# Nanobody variants against a GK1464-like domain-containing protein

The target was a GK1464-like domain-containing protein from Bacillales.

Target sequence: MDFLPREQIINALQEPLQSYISKYGIDDIGIFEEEGQDNQYYMGYTVKKSGKTYHIHSPYTKNDNGGLAPVKNEWTVETDEPQKDDRRGFNDLDQAFREI

Starting nanobody, numbered sequentially along the chain: QVQLVESGGGLVQAGGSLRLSCAVSGRTLKGHAMGWFRQAPGKEREFVATISSSGDSTLYADSVKGRFTISRDTAKNMVFLQMNSLKIEDTALYYCAVLRPRVLYAVNSVSFVEYWGQGTQVTVSS

Predicted starting complex, target first:
Amino acid sequence: MDFLPREQIINALQEPLQSYISKYGIDDIGIFEEEGQDNQYYMGYTVKKSGKTYHIHSPYTKNDNGGLAPVKNEWTVETDEPQKDDRRGFNDLDQAFREI
Amino acid sequence: QVQLVESGGGLVQAGGSLRLSCAVSGRTLKGHAMGWFRQAPGKEREFVATISSSGDSTLYADSVKGRFTISRDTAKNMVFLQMNSLKIEDTALYYCAVLRPRVLYAVNSVSFVEYWGQGTQVTVSS
């Protein structure tokens, strides 16, 4: 289990942002970050497409030094709209982007 | 009603420093990242720096990395931008911004800004 500095993970997420805009026809994309309970942490993307906003994120665990390690290879898509269903179980990010 | 008021802009020689301040009133911004954006004449508004709601996480545009430092005082609802080693190309109107919750940074990050300040002019001369 390799814990990495948060900034290193952000840099890796940030590198392909422009290519994702053109590849998936999205309007805008940003970095998603949210602290969970019990050292859980979620990182990924916030995506604006066709007037809707989605959060696409993967779970991490945080150690005592603030380092982050992936928990599993899973991407969850959720929306800001009330009553939208969360989607789980995507094994790669390409599948998650295609679902929006 | 949320208001963002920037201060600290002005005229400075290249290589100099300025410190921008942004005071936020109207409500607490728990869960919101805050940032600085800038706009030079004839150009689109661009991202400069963001800081998370806790103040623990920062992100910078490549063009300012190592020269600018964003910070916040959560108790006073303030955010700051320390600008060192200023260059002529840093000349712009600088805006304080509150991002929507759960977003740290966006490529075209203006679409994720909930509240804008009015801007403070920074002019860097040779």

All structures and mutation effects described here were computed rather than measured.

## The two ends of the interface

The first variant paired D56E in CDR2 with F112W in CDR3. Should both be adopted, the prediction ran, the target would be held far more tightly. D56 had made no steady contact, whereas the longer E56 formed salt bridges with target R6 and K62, despite lying near the like charge of target E35.

F112 had rested against target D28, I29, T46 and K48. W112 kept T46 and K48, reached T53 and hydrogen bonded to D28, something a phenylalanine ring cannot do. Either mutation could have supplied the gain, and the pair became the current lead.

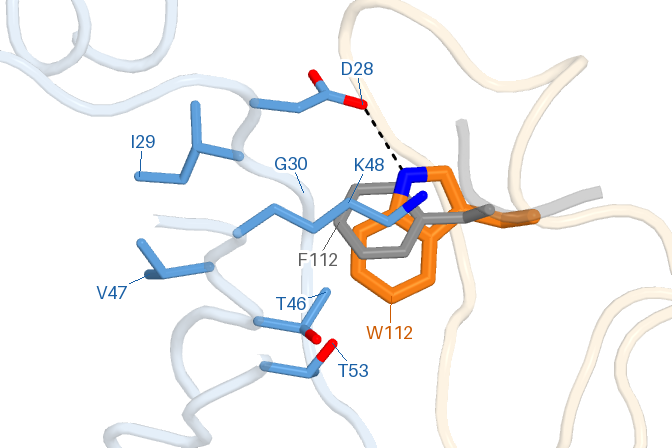
F112W near target D28, T46, K48 and T53, with the old side chain gray, the new one orange and target residues blue. Here and below, any dashes link polar atoms that lie close in one sampled model; the text follows the consensus of the predictions, so the two can differ.

Bearing E56R, the binder was predicted to bind much less strongly, and no reliable pose emerged. The mutation put a positive charge where glutamate had paired with target R6 and K62, so repulsion was the likely cause. The current lead kept E56.

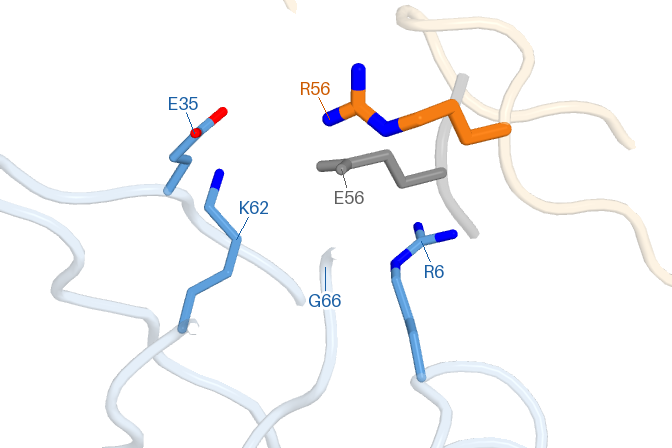
E56R with target R6, E35 and K62.

The predicted effect of R100S, in CDR3, was favorable. R100 had already lost its hold on target T53 when the first pair of mutations came in, leaving a salt bridge with target D80. S100 made no steady contact, so the contacts did not explain the gain. An exposed salt bridge may not repay the cost of ordering a long, flexible side chain. S100 joined the current lead.

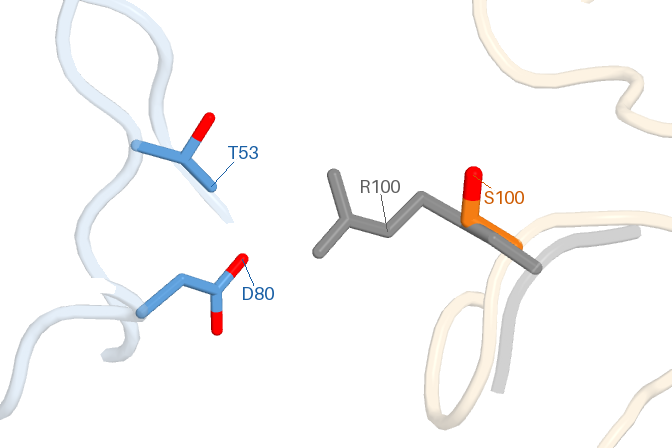
R100S with target T53 and D80.

## CDR3 along the target's strands

Together, S52Y in CDR2 and Y105S in CDR3 seemed to hurt predicted binding badly. Binder position 52 only grazed target E33 with either residue. Y105 had lain against target L17 and I31, while serine kept just the backbone hydrogen bond to I31. Binder E56 and S57 also lost their hold on target R6, although other polar contacts appeared nearby. Lost hydrophobic packing was a plausible cause, but neither mutation was tested alone, and both were dropped.

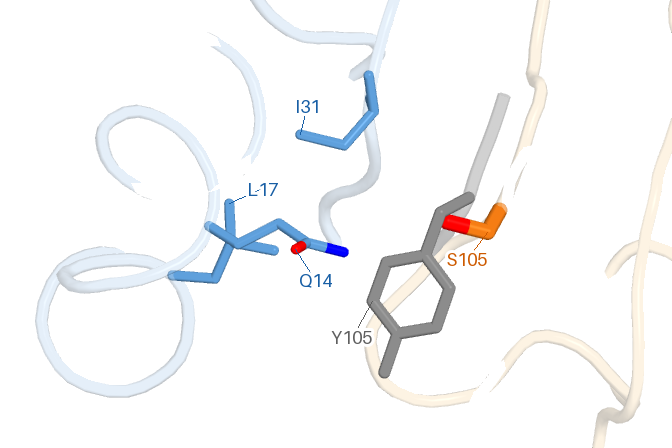
Y105S with target Q14, L17 and I31.

All told, the A106R variant was predicted to bind far more weakly. Binder A106 had sat in light contact with the target strand at D28, I29 and G30, and arginine left the complex without a dependable pose. Although an acidic residue was nearby, there was probably too little room for a long side chain where the two backbones ran together. A106 stayed.

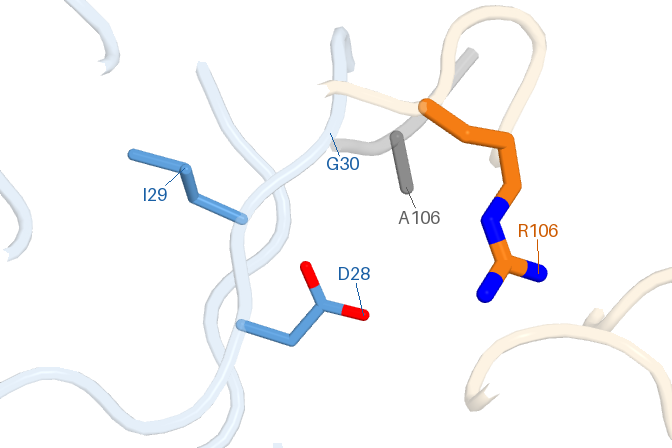
A106R with target D28, I29 and G30.

Following R102D and N108Y, both in CDR3, the binder was expected to bind much more weakly, and its position on the target became uncertain. R102 had packed against target F32 and E34, hydrogen bonded to H55 and the E33 backbone, and formed salt bridges with E34, E78 and D80. Aspartate would face repulsion in that acidic patch. Tyrosine might also have disrupted the close fit of binder N108, which hydrogen bonded to target D28. Neither was kept.

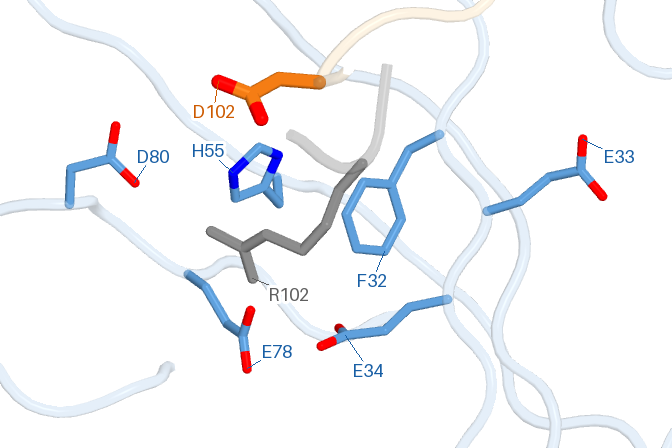
R102D with target F32, E34, H55, E78 and D80.

Should T58V in CDR2 and R102F be adopted, the target would be held about as tightly, according to the prediction. Binder position 58 only brushed target I10 before and after. F102 gave up arginine's salt bridges but preserved the packing against target F32 and E34 and the backbone bond to E33, while binder Y105 gained contact with target Q14. This suggested that an aromatic ring could stand in for the charged side chain, at least alongside V58. The current lead was unchanged.

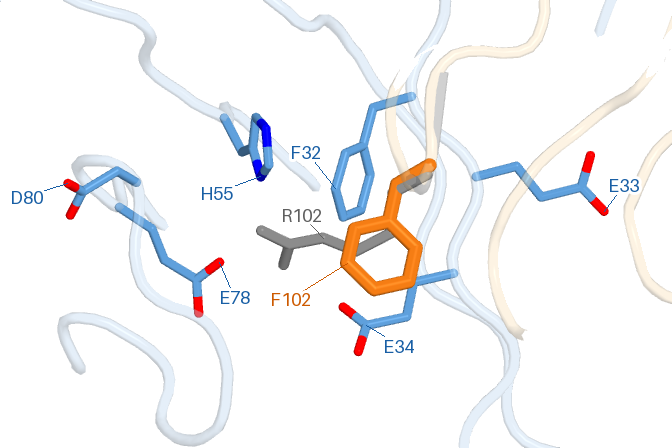
R102F with target F32, E33, E34, E78 and D80.

Bearing W112E, the binder was predicted to bind far less strongly and found no convincing pose. Tryptophan had covered target T46, K48 and T53 and donated a hydrogen bond to D28. Glutamate might have paired with K48, but it lacked the broad ring and brought a negative charge toward D28, which probably outweighed any attraction. W112 was retained.

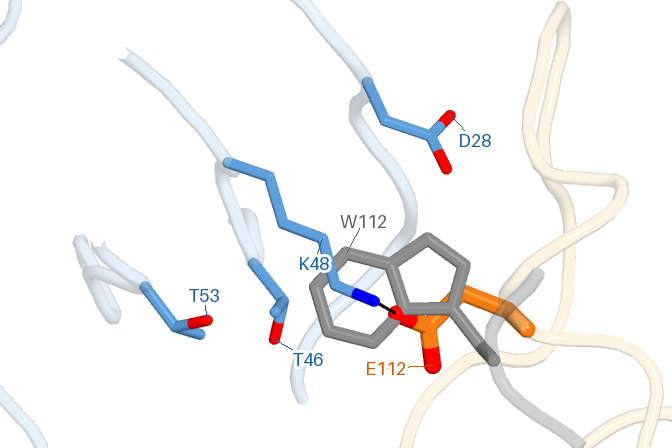
W112E with target D28, T46, K48 and T53.

The combined effect of E56D and A106G on predicted binding was strongly detrimental. Aspartate, one carbon shorter, hardly reached target R6 and lost the salt bridges to R6 and K62, suggesting that length mattered as well as charge. G106 remained lightly in touch with target I29 and G30, but glycine may have loosened CDR3. Extra packing by binder V107 and W112 did not compensate, and the pair was set aside.

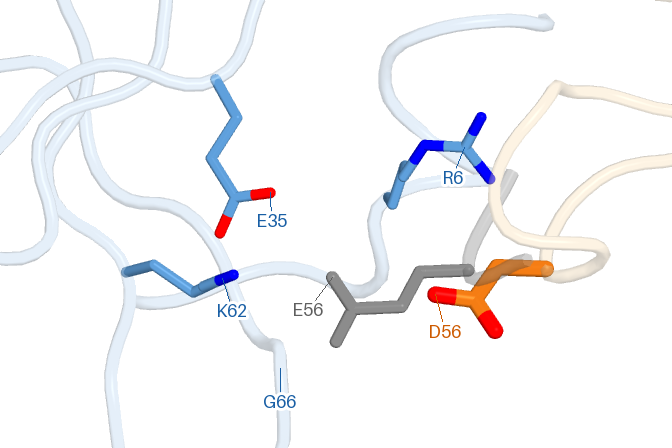
E56D with target R6, E35 and K62.

The CDR3 mutations Y105P and S111D seemed to hurt greatly in the prediction. Proline has no backbone NH to donate, and P105 lost both the backbone bond to target I31 and the packing against L17 and I31. Binder V107 and N108 also lost their backbone bonds to target I29 and D28, as though the loop were peeling off the strand. In place of the lightly engaged serine, D111 gained a backbone hydrogen bond to target K48 but sat near the like charge of D28. Both were discarded.

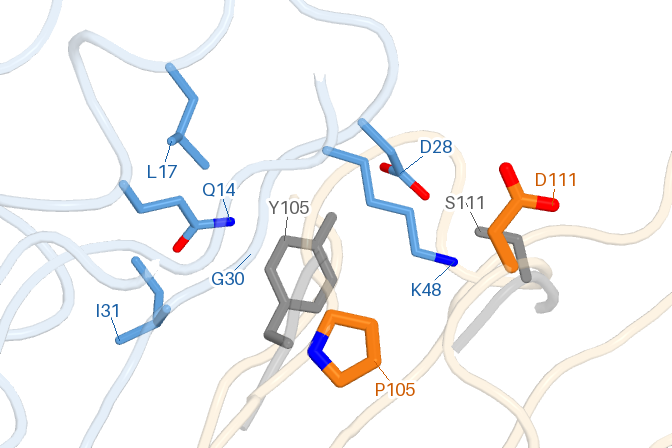
Y105P and S111D with target L17, D28, G30, I31 and K48.

All told, the variant with R102I and S111K was expected to bind far more weakly, with no trustworthy pose. Isoleucine could not reproduce arginine's salt bridges to target E34, E78 and D80, yet the phenylalanine variant had managed without them. Branching close to the backbone may have fitted poorly, or K111 may have been repelled by target K48. The causes could not be separated, and the current lead stood.

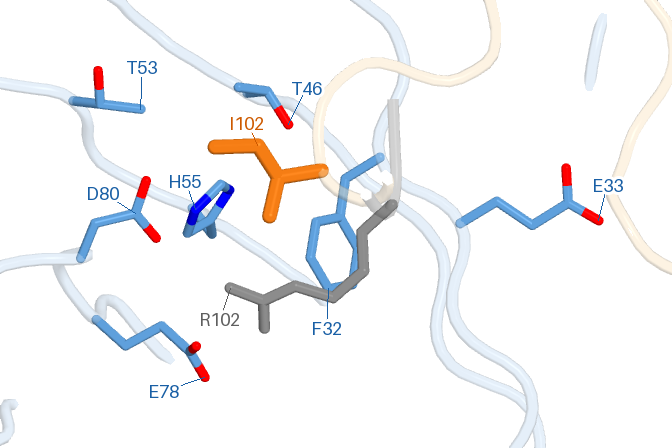
R102I, laid onto the earlier design's pose, with target F32, E33, E78 and D80.

## Around the target's helical face

Following S57E in CDR2 and Y105A, the binder was predicted to bind much more weakly and could not be placed with confidence. S57 had hydrogen bonded to target R6 and E33, and a glutamate there might attract the former but repel the latter. Alanine also removed the ring that had covered target L17 and I31. Neither mutation was carried forward.

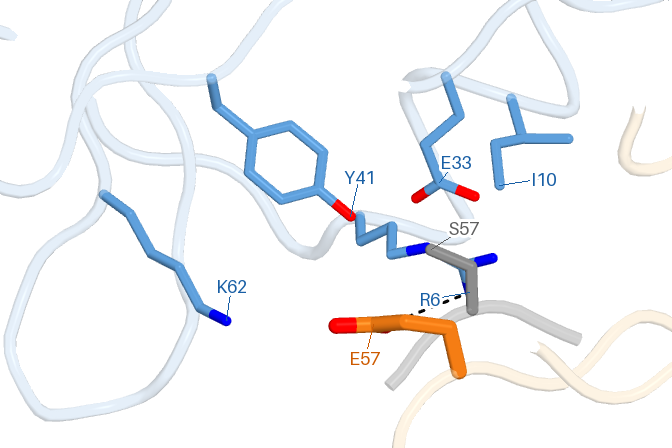
S57E with target R6, E33 and K62.

Should S57A and Y105K be adopted, the target was expected to be held far more weakly. A57 touched target R6 but lacked the hydroxyl that had bonded to R6 and E33. K105 kept the backbone bond to target I31 and added a hydrogen bond to Q14, but no longer packed against L17 or I31. Binder L59 also lost its packing against target Q14. The new polar contact apparently could not offset these losses, so the current lead was kept.

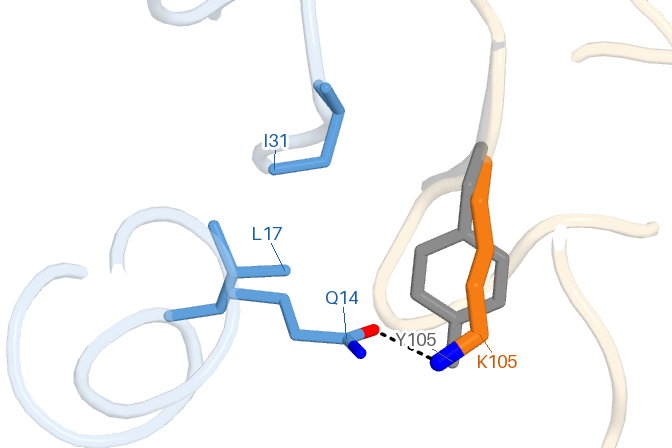
Y105K with target Q14, L17 and I31.

Bearing L59E in CDR2 and R102V, the binder was predicted to bind much less strongly, without a credible pose. L59 had rested on I10 and Q14 of the target helix, where a charge would be costly to bury. Valine, like isoleucine, branches near the backbone and offered neither arginine's reach nor a flat ring for target F32. Either could have been responsible, and both were dropped.

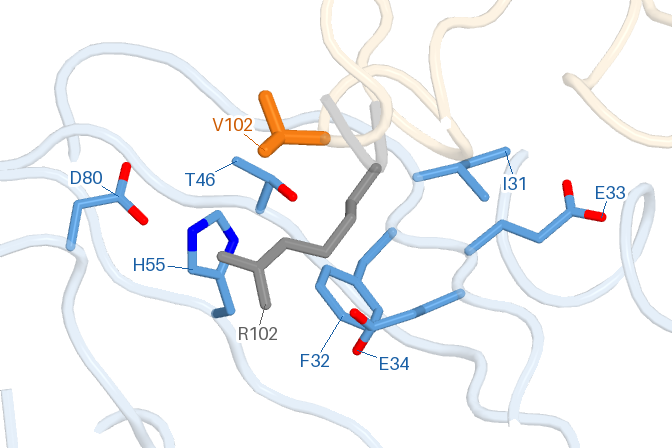
R102V, laid onto the earlier design's pose, with target F32, E33, E34 and D80.

The effect of L59F with Y105N on predicted binding was detrimental. F59 preserved leucine's contacts with target I10 and Q14, whereas N105 kept only the backbone bond to target I31. Binder E56 lost its salt bridge with target K62, and binder S57 its bond to target E33. The decline was milder than in the other variants lacking Y105, perhaps because binder L104, V107 and W112 gained packing. The pair was not adopted.

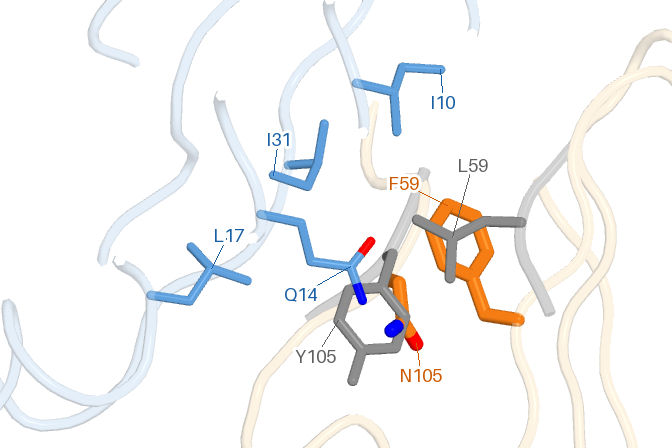
Y105N and L59F with target I10, Q14, L17 and I31.

The combination of S52H and L104T seemed to hurt predicted binding severely, leaving the pose unresolved. Binder L104, in CDR3, had packed against target I10 and I31, bridging helix and strand, and had bonded to the I31 backbone. The smaller, more polar threonine would probably cover those isoleucines poorly. Histidine might also have crowded the spot where binder S52 skimmed target E33. The current lead stayed as it was.

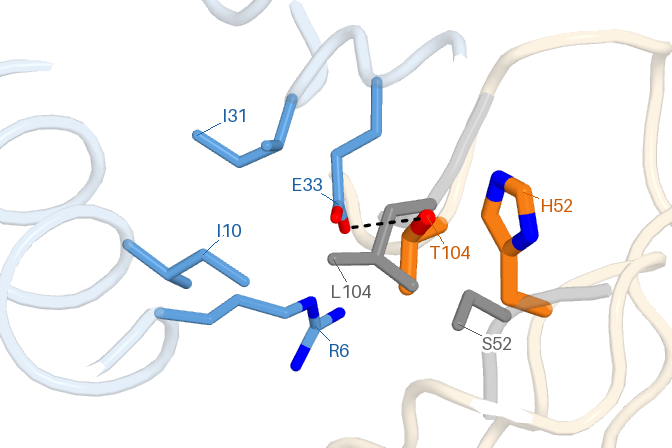
L104T and S52H with target R6, I10, I31 and E33.

## The margins of the interface

All told, the variant with L59V and S111L was predicted to bind more strongly. V59 touched target I10 and Q14 more lightly than leucine had, and L111, like serine, only grazed target D28 and K48. Binder Y105 gained packing against target Q14, while binder E56 lost its packing against target R6 but kept the salt bridge. These small shifts did not clearly explain the gain or assign it to either mutation. Both entered the current lead.

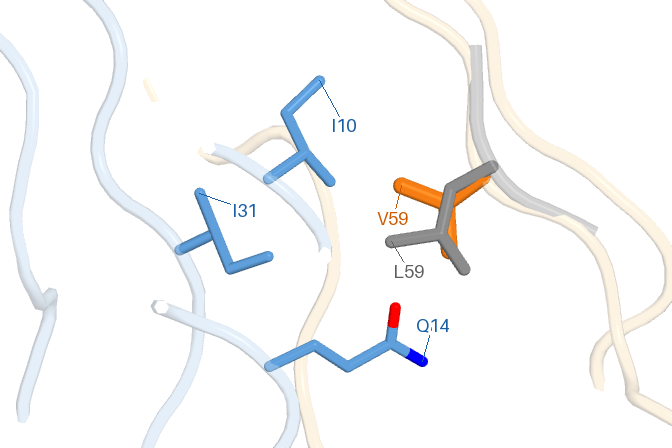
L59V with target I10, Q14 and I31.

Following N108D, the binder was expected to bind about as strongly as before. D108 kept the backbone hydrogen bond to target D28 but lost asparagine's side-chain bond and packing there, while binder L111 moved against D28. The backbone bond may have mattered more than the side chain at this position. With no clear gain, N108 was retained.

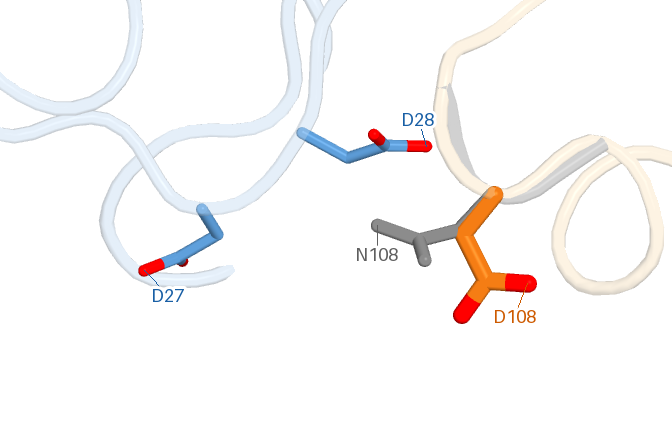
N108D with target D27 and D28.

## The complex as a whole

The best design carried D56E, L59V, R100S, S111L and F112W. It had a confidently modelled interface and was predicted to bind far more strongly than the starting nanobody.

Final sequence: QVQLVESGGGLVQAGGSLRLSCAVSGRTLKGHAMGWFRQAPGKEREFVATISSSGESTVYADSVKGRFTISRDTAKNMVFLQMNSLKIEDTALYYCAVLSPRVLYAVNSVLWVEYWGQGTQVTVSS

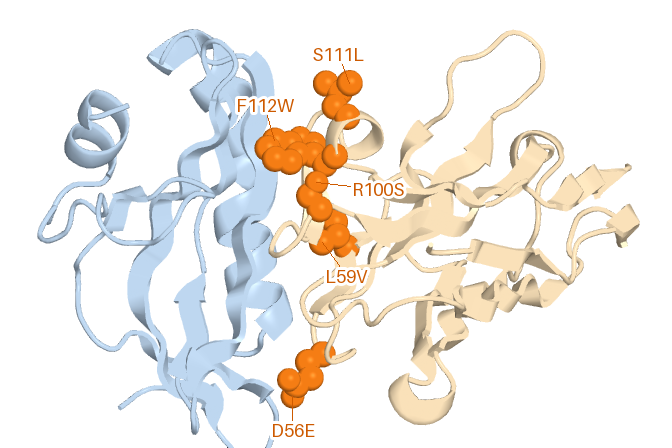
The final complex, with the target pale blue, the binder pale orange and the side chains that differ from the start shown as orange spheres.

## What the target wants from a binder

The predictions favored a CDR3 that ran along the target strand from D28 to E33, held by backbone hydrogen bonds from binder positions 102, 104, 105, 107 and 108. Binder L104, Y105 and V107 supplied hydrophobic cover for target I10, L17, I21 and I31. Every variant that replaced L104 or Y105 fared worse, although each carried a second mutation. Alanine suited binder position 106, and tryptophan suited 112, where it covered target T46, K48 and T53 and bonded to D28.

In CDR2, the predictions favored glutamate at 56, long enough to reach target R6 and K62, beside a hydrogen-bonding serine at 57. Binder position 102 accepted arginine or, in one paired variant, phenylalanine against target F32 and E34. At the margins, serine was preferred to arginine at 100, and valine at 59 worked well together with leucine at 111.

The clearest things to avoid were arginine at binder positions 56 or 106 and glutamate at 112. Paired variants also argued against proline within the strand-binding stretch, small or polar residues at 104 and 105, and aspartate, valine or isoleucine at 102.